Biochemist: The target is a phage protein: MTLPENYRRVLNLIKVGADNPITGAEISLILKLEERSVQSIISSLITRYNVPIIGIRHGFNRGYFIPANKEELLGGAKAFYNQVQKEQERLSVLLNADLTSYKELLKGG

The starting nanobody, numbered sequentially along its chain, is: EVQLVESGGGLVQAGESLRLSCAASGSIAGAFLVGWYRQPPGKQREGVAAIFEGGEIEYAESVKGRFAISKANAKNTVYLQMNSLRPEDTAVYYCKVKLPGNNYWGQGTQVTVSS

Co-folded model of the target and the binder:
């Protein structure tokens, strides 16, 4: 059960603790990997290798980290759950869209 | 290896100003982030102000309009001007510098704002 070389290189850069995040751009620069590849590797580390990586998209502590404790884990999981809910709402709008009704919004004004 | 030393903290009255300085032992010109964080009593450390790569500046909502971050790359120094201080600003203030592959933190300087 060993990681592929680039997976190990990415994982080694991801620190413990919400105070020490690393962004995909930083990992891309350090390892000379495309950001798209970094994102794919992190996704696989989470889903295939069960690494508890939290990703924060905005703010002072944006980036990836491994939670140091249950508080950080639960906080990151709640934020992720909320993001998933928002994306499911957007998908529902698209799947149920009337392809022309939006045009009424453009008539105002 | 970069060392960060904060200075300028102290005890002040509400409404007064302080200026924090953070001297780095090495170049900060290539940093992904230079910034100030604070830890209020009994709370987790939180971001206050940061300059990101490319020059984007971000402030915590609670300090916008009162605090100003700046840096002098030639002096390897980061500053935080704190105006109109409130008791809620009481905290240990930490300097942070992110360089490729490394996060550096200072030891912190205490700021206490009495009413």
């Amino acid at each position: 059960m060993t990681l592929p070389e680039n997976y190990r290189r990415v994982l080694n850069l991801i620190k413990v603790g919400a105070d020490n995040p690393i962004t995909g751009a930083e990992i891309s620069l350090i390892l000379k990997l495309e950001e798209r590849s970094v994102q794919s590797i992190i996704s696989s580390l989470i889903t295939r290798y069960n690494v508890p990586i939290i990703g924060i998209r905005h703010g002072f502590n944006r980036g990836y980290f491994i939670p140091a404790n249950k508080e950080e884990l639960l906080g990151g999981a709640k934020a992720f759950y909320n993001q998933v809910q928002k994306e499911q709402e957007r998908l529902s709008v698209l799947l149920n869209a009337d392809l022309t009704s939006y045009k009424e919004l453009l008539k105002g004004g | 290896e970069v060392q960060l030393v904060e200075s300028g903290g102290g005890l002040v009255q509400a409404g007064e100003s302080l200026r924090l300085s953070c001297a780095a032992s090495g170049s900060i010109a290539g940093a992904f982030l230079v910034g100030w964080y604070r830890q209020p009593p009994g709370k987790q450390r939180e971001g206050v102000a940061a300059i990101f790569e490319g020059g984007e500046i971000e402030y915590a909502e609670s300090v916008k309009g009162r605090f100003a971050i700046s840096k002098a790359n030639a002096k390897n120094t980061v500053y935080l001007q704190m105006n109109s201080l409130r008791p809620e600003d009481t905290a240990v203030y930490y300097c942070k510098v992110k360089l490729p592959g490394n996060n550096y933190w200072g030891q912190g300087t205490q700021v206490t704002v009495s009413s």

Structural biologist: All structures and binding effects here are computed, not measured, and may be mistaken.

Biochemist: The first trial is G101D, in CDR3, where glycine grazes target I30. True or false: predicted binding changes very little.

Structural biologist: False; it improves, making this the template, our running best. D101 brushes target K15, so charge attraction may help, though some contacts elsewhere fade.

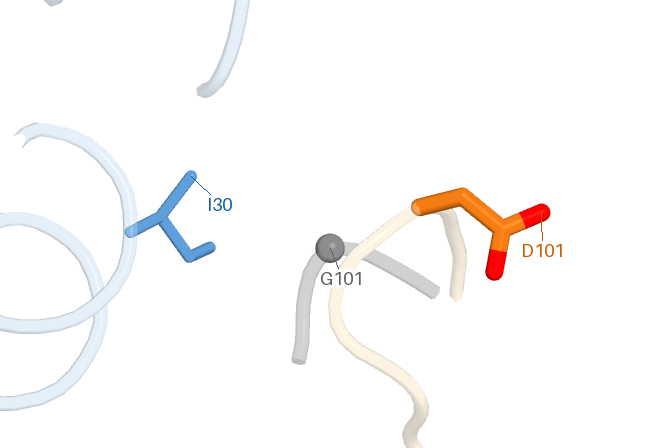
G101D beside target I30, with old side chains gray, new ones orange and target residues blue. The close-ups each come from a single predicted structure, whose polar contacts are dashed; the discussion ignores those that don't recur across predictions.

Biochemist: In CDR2, A50 and E58 rest against target F60, Y59 skims it, and E58 pairs with target R62. Would A50D+E58L+Y59I make the complex more or less stable?

Structural biologist: Less stable, in the model. D50 and L58 still meet F60, but the salt bridge disappears, as does binder K96's hydrogen bond. Aspartate may suit that aromatic neighbor poorly, though no mutation is isolated.

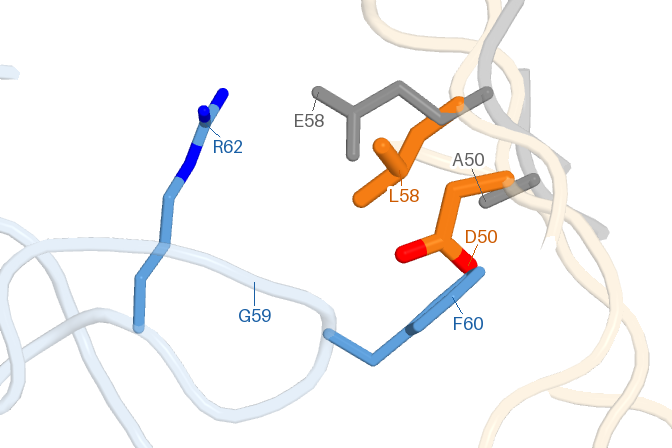
E58L and A50D with target G59, F60 and R62.

Biochemist: Binder L33 grazes target F60, while F52 lies against target R62 and N103 against target N20. Tell me if L33E+F52Y+N103H compromises binding.

Structural biologist: No, predicted binding is about the same, so the template stays. H103 hydrogen-bonds to target P21's backbone, while Y52 loosens and E33 has no lasting contact. These effects may cancel.

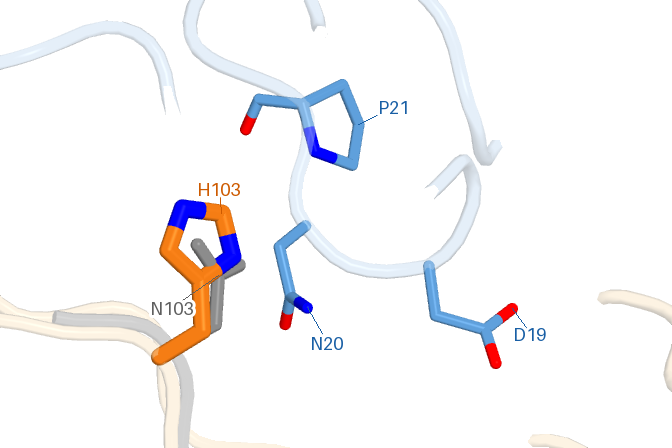
N103H with target D19, N20 and P21.

Biochemist: True or false: N103R, replacing that contact with target N20, makes little difference.

Structural biologist: False; computed binding deteriorates. Arginine reaches target K15, I22 and the backbone of L13. Leaving N20 and placing positive charge near K15 may outweigh those gains.

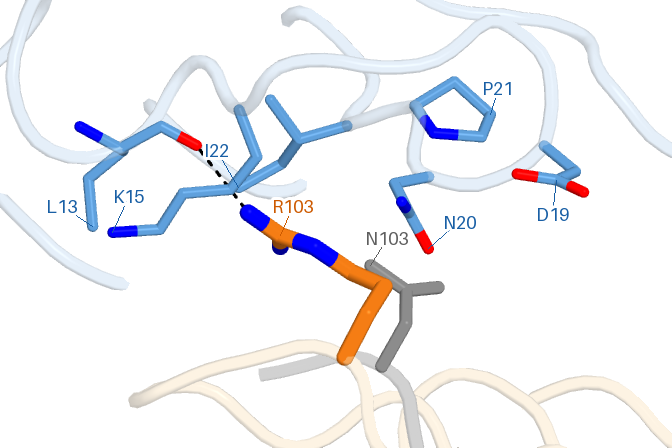
N103R with target L13, K15, N20 and I22.

Biochemist: With N103Q at that same spot, is the complex more or less stable?

Structural biologist: About equally stable, by prediction. Glutamine stays against target N20 and hydrogen-bonds to the backbone there and at P21. Binder Y37 loses target F60, perhaps offsetting this.

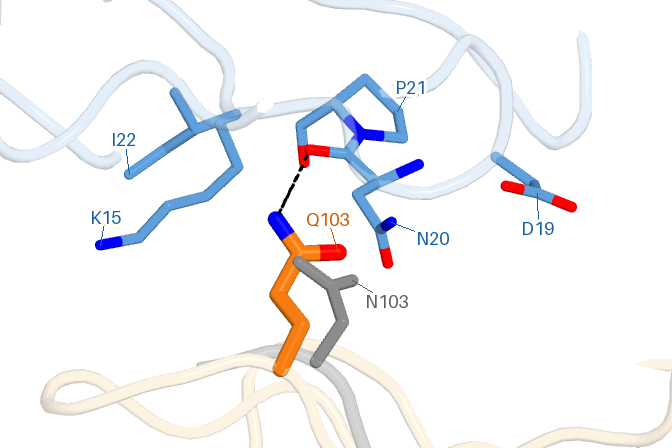
N103Q with target N20, P21 and I22.

Biochemist: Binder Y59 only skims target F60. Does Y59M compromise binding?

Structural biologist: No, modelled binding is essentially unchanged, and we keep the template. Methionine is just as peripheral, and contacts gained elsewhere bring no clear benefit.

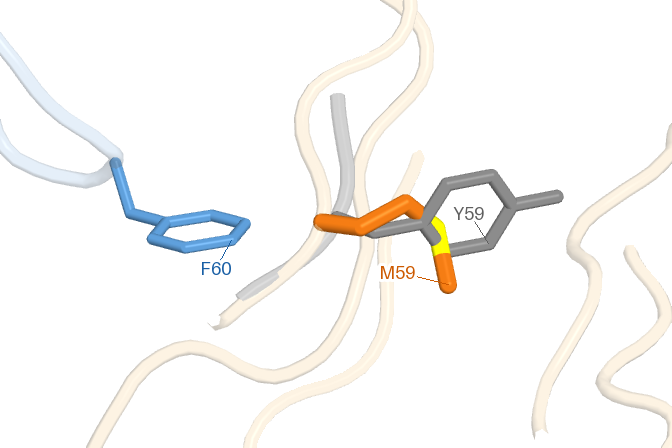
Y59M beside target F60.

Biochemist: In CDR3, K96 hydrogen-bonds to target D19's backbone. K98 does likewise with target P21 and forms a salt bridge with target E26. True or false: K96G+K98E changes binding very little.

Structural biologist: False; predicted binding deteriorates sharply, with no reliable placement on the target. Both positive charges vanish and a glutamate would face E26, so repulsion is plausible, but the mutations can't be separated.

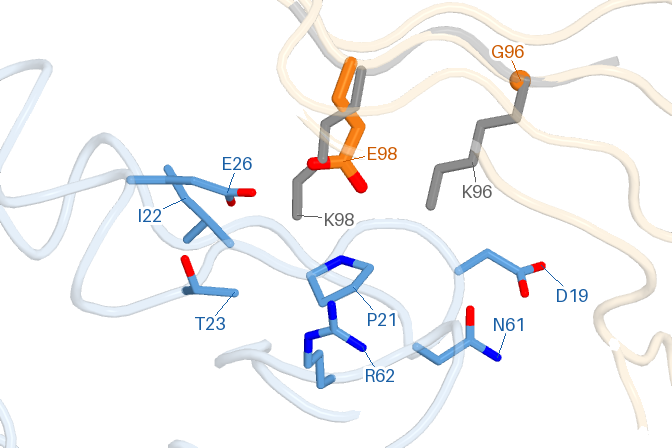
K98E and K96G laid onto the earlier design's pose, near target D19, P21 and E26.

Biochemist: CDR1's L33 hardly reaches target F60. Would L33I make the complex more or less stable?

Structural biologist: Far less stable in the prediction, which finds no convincing arrangement. The contacts don't explain it, especially as glutamate was tolerated here in combination.

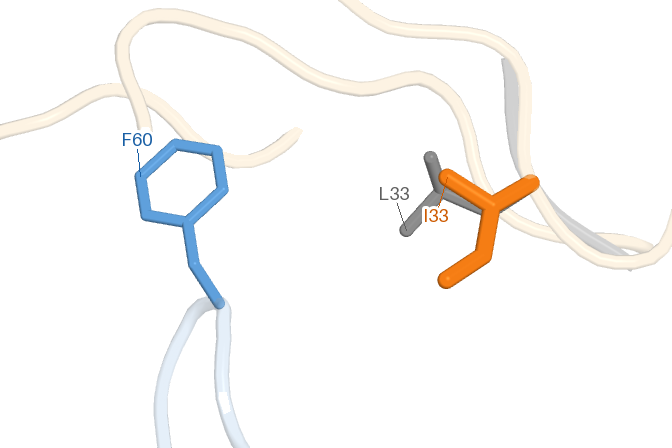
L33I beside target F60.

Biochemist: Tell me if K96W, replacing the lysine bonded to target D19's backbone, compromises binding.

Structural biologist: Yes, predicted binding suffers badly, and the binder's position becomes uncertain. A bulky, uncharged ring probably can't substitute for a flexible, positive side chain near acidic D19.

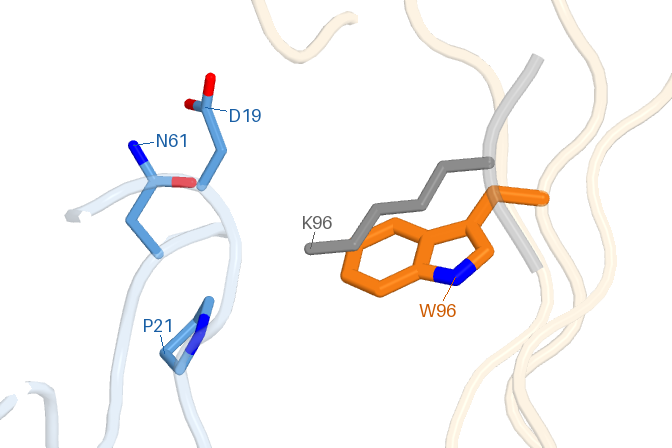
K96W with target D19, P21 and N61.

Biochemist: CDR1's F32 nestles against target E26 and I30. True or false: F32Y has little effect.

Structural biologist: False; computed binding falls steeply, leaving no trustworthy complex. Tyrosine adds only a hydroxyl, which suggests that this helix surface is particular about shape and polarity.

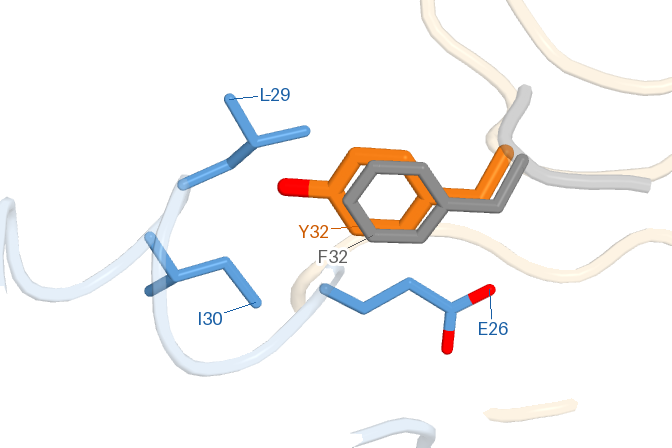
F32Y with target E26, L29 and I30.

Biochemist: F32K+L33A+F52Y alters that ring, the light touch on target F60 and the contact with target R62. More or less stable?

Structural biologist: Much less stable, the model says, with no dependable docking. Losing F32's hydrophobic ring is a plausible cause, but L33A could also contribute.

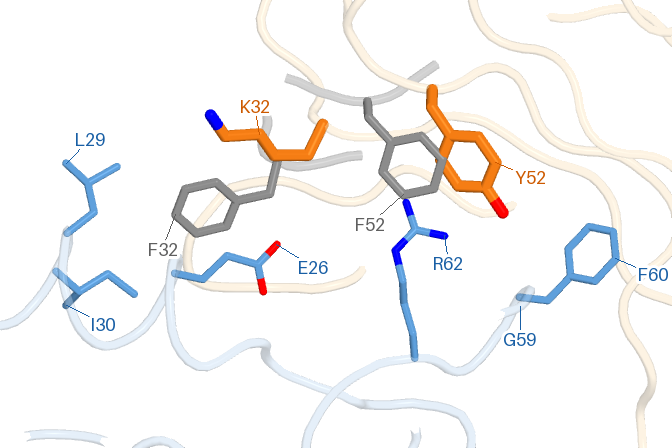
F32K and F52Y with target E26, I30, F60 and R62.

Biochemist: CDR3's P100 sits against target I30. Does P100L compromise binding?

Structural biologist: Yes, it is expected to weaken it. Leucine still meets I30, so the contacts offer no explanation; perhaps it is too bulky.

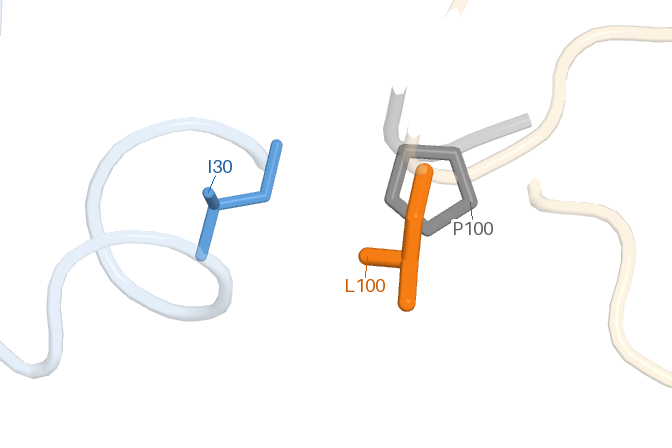
P100L beside target I30.

Biochemist: Binder F32 meets target E26 and I30, F52 meets target R62, and K98 holds target P21 and E26. True or false: F32V+F52I+K98Y changes little.

Structural biologist: False; predicted binding is far poorer, and no credible fit emerges. Removing both the ring and the positive charge beside E26 may be responsible, though neither is isolated.

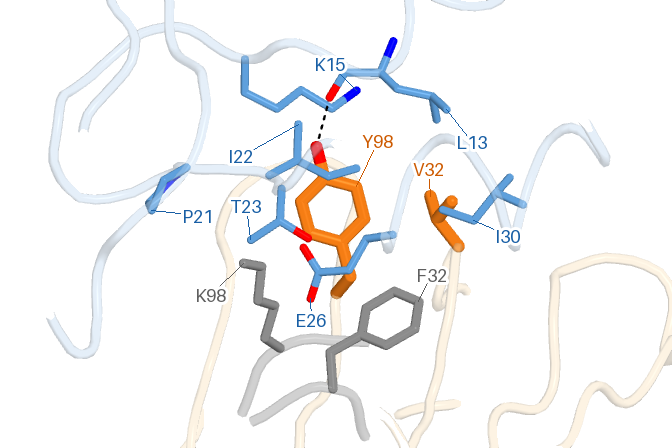
K98Y and F32V with target P21, E26 and I30.

Biochemist: Binder N102 brushes target K15, and N103 leans on target N20. Would N102A+N103F make the complex more or less stable?

Structural biologist: Less stable, as computed. F103 spreads across target K15, N20, P21 and I22, but A102 makes no steady contact and binder P100 leaves target I30. Like arginine, phenylalanine may fit this loop poorly despite touching more of it.

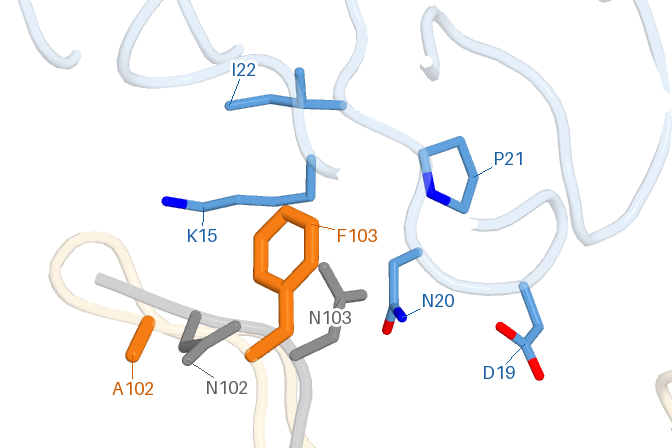
N103F and N102A with target K15, N20, P21 and I22.

Biochemist: Binder F52 rests on target R62, and Y59 skims target F60. Tell me if F52S+Y59M compromises binding.

Structural biologist: It doesn't; it strengthens predicted binding and becomes the template. S52 has no lasting contact, M59 stays peripheral, and binder K96 loses its hydrogen bond. Y59M alone was neutral, which points to F52S or the pairing, but the contacts don't say why.

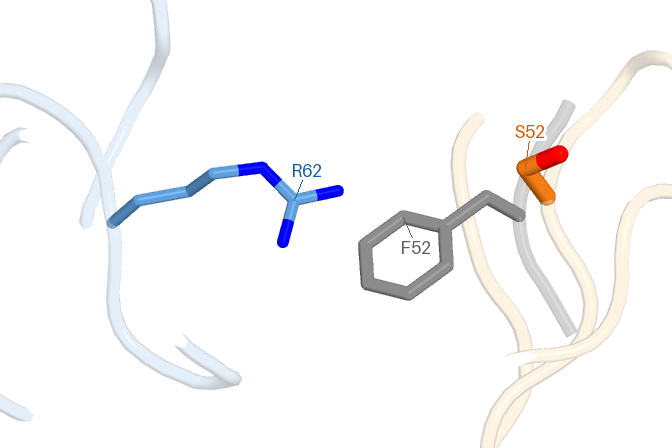
F52S beside target R62.

Biochemist: Binder E58 touches target F60 and pairs with R62, P100 meets target I30, and N102 grazes target K15. True or false: E58R+P100A+N102L changes binding very little.

Structural biologist: False; modelled binding improves, and this becomes the template. R58 lies against F60 and hydrogen-bonds to its backbone, despite R62's like charge nearby. A100 keeps I30, while L102 has no steady partner. Binder Y37's hydrogen bond moves from target F60 to N61, K96 regains target D19, and D101 reaches target L13, although K98 and N103 each give up some contact. This rearrangement may explain the gain, but no single mutation can take credit.

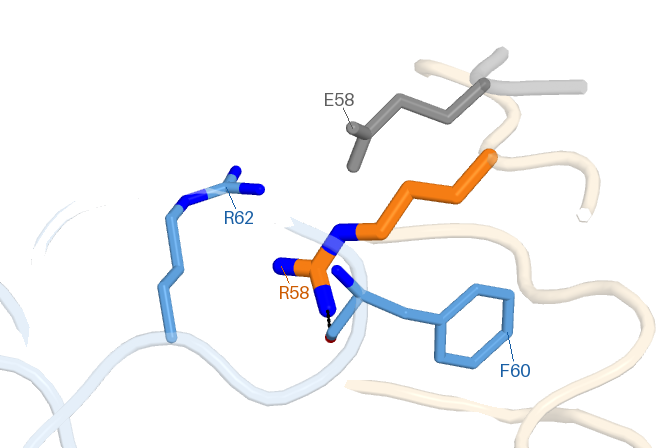
E58R with target F60 and R62.

Biochemist: Which design is best overall?

Structural biologist: The one carrying G101D+F52S+Y59M+E58R+P100A+N102L. It is predicted to bind far better than the start, with moderate confidence in its interface: EVQLVESGGGLVQAGESLRLSCAASGSIAGAFLVGWYRQPPGKQREGVAAISEGGEIRMAESVKGRFAISKANAKNTVYLQMNSLRPEDTAVYYCKVKLADLNYWGQGTQVTVSS

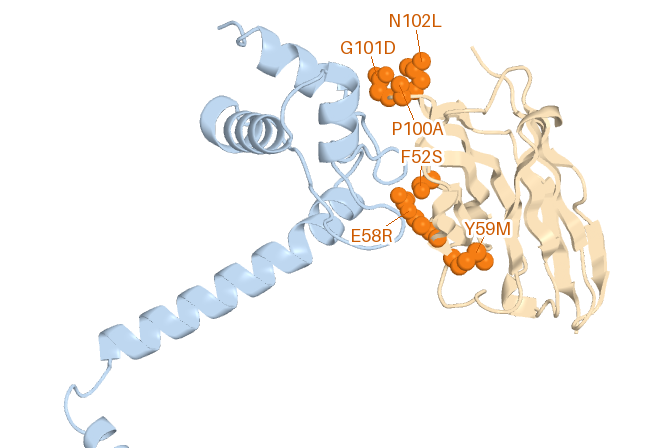
The whole final complex, with the target pale blue, the binder pale orange and side chains that differ from the start as orange spheres.

Biochemist: What does this target want from a binder?

Structural biologist: The predictions favor phenylalanine at binder position 32, against target E26, L29 and I30, and lysines at 96 and 98, facing target D19, P21 and E26. Aspartate at 101 complements target K15. Binder Y37, A50 and R58 gather around target F60, and the salt bridge from 58 to target R62 appears dispensable. Framework R45 and W105 meet target D19, and Q44 meets target E71, though these were never varied.

They also lean toward compact residues at 52 and 100, on evidence partly from combined mutations, and a modest polar side chain at 103. They disfavor replacing F32 or either lysine, isoleucine at 33, leucine at 100, and arginine or probably phenylalanine at 103, however much more of the target those two touch.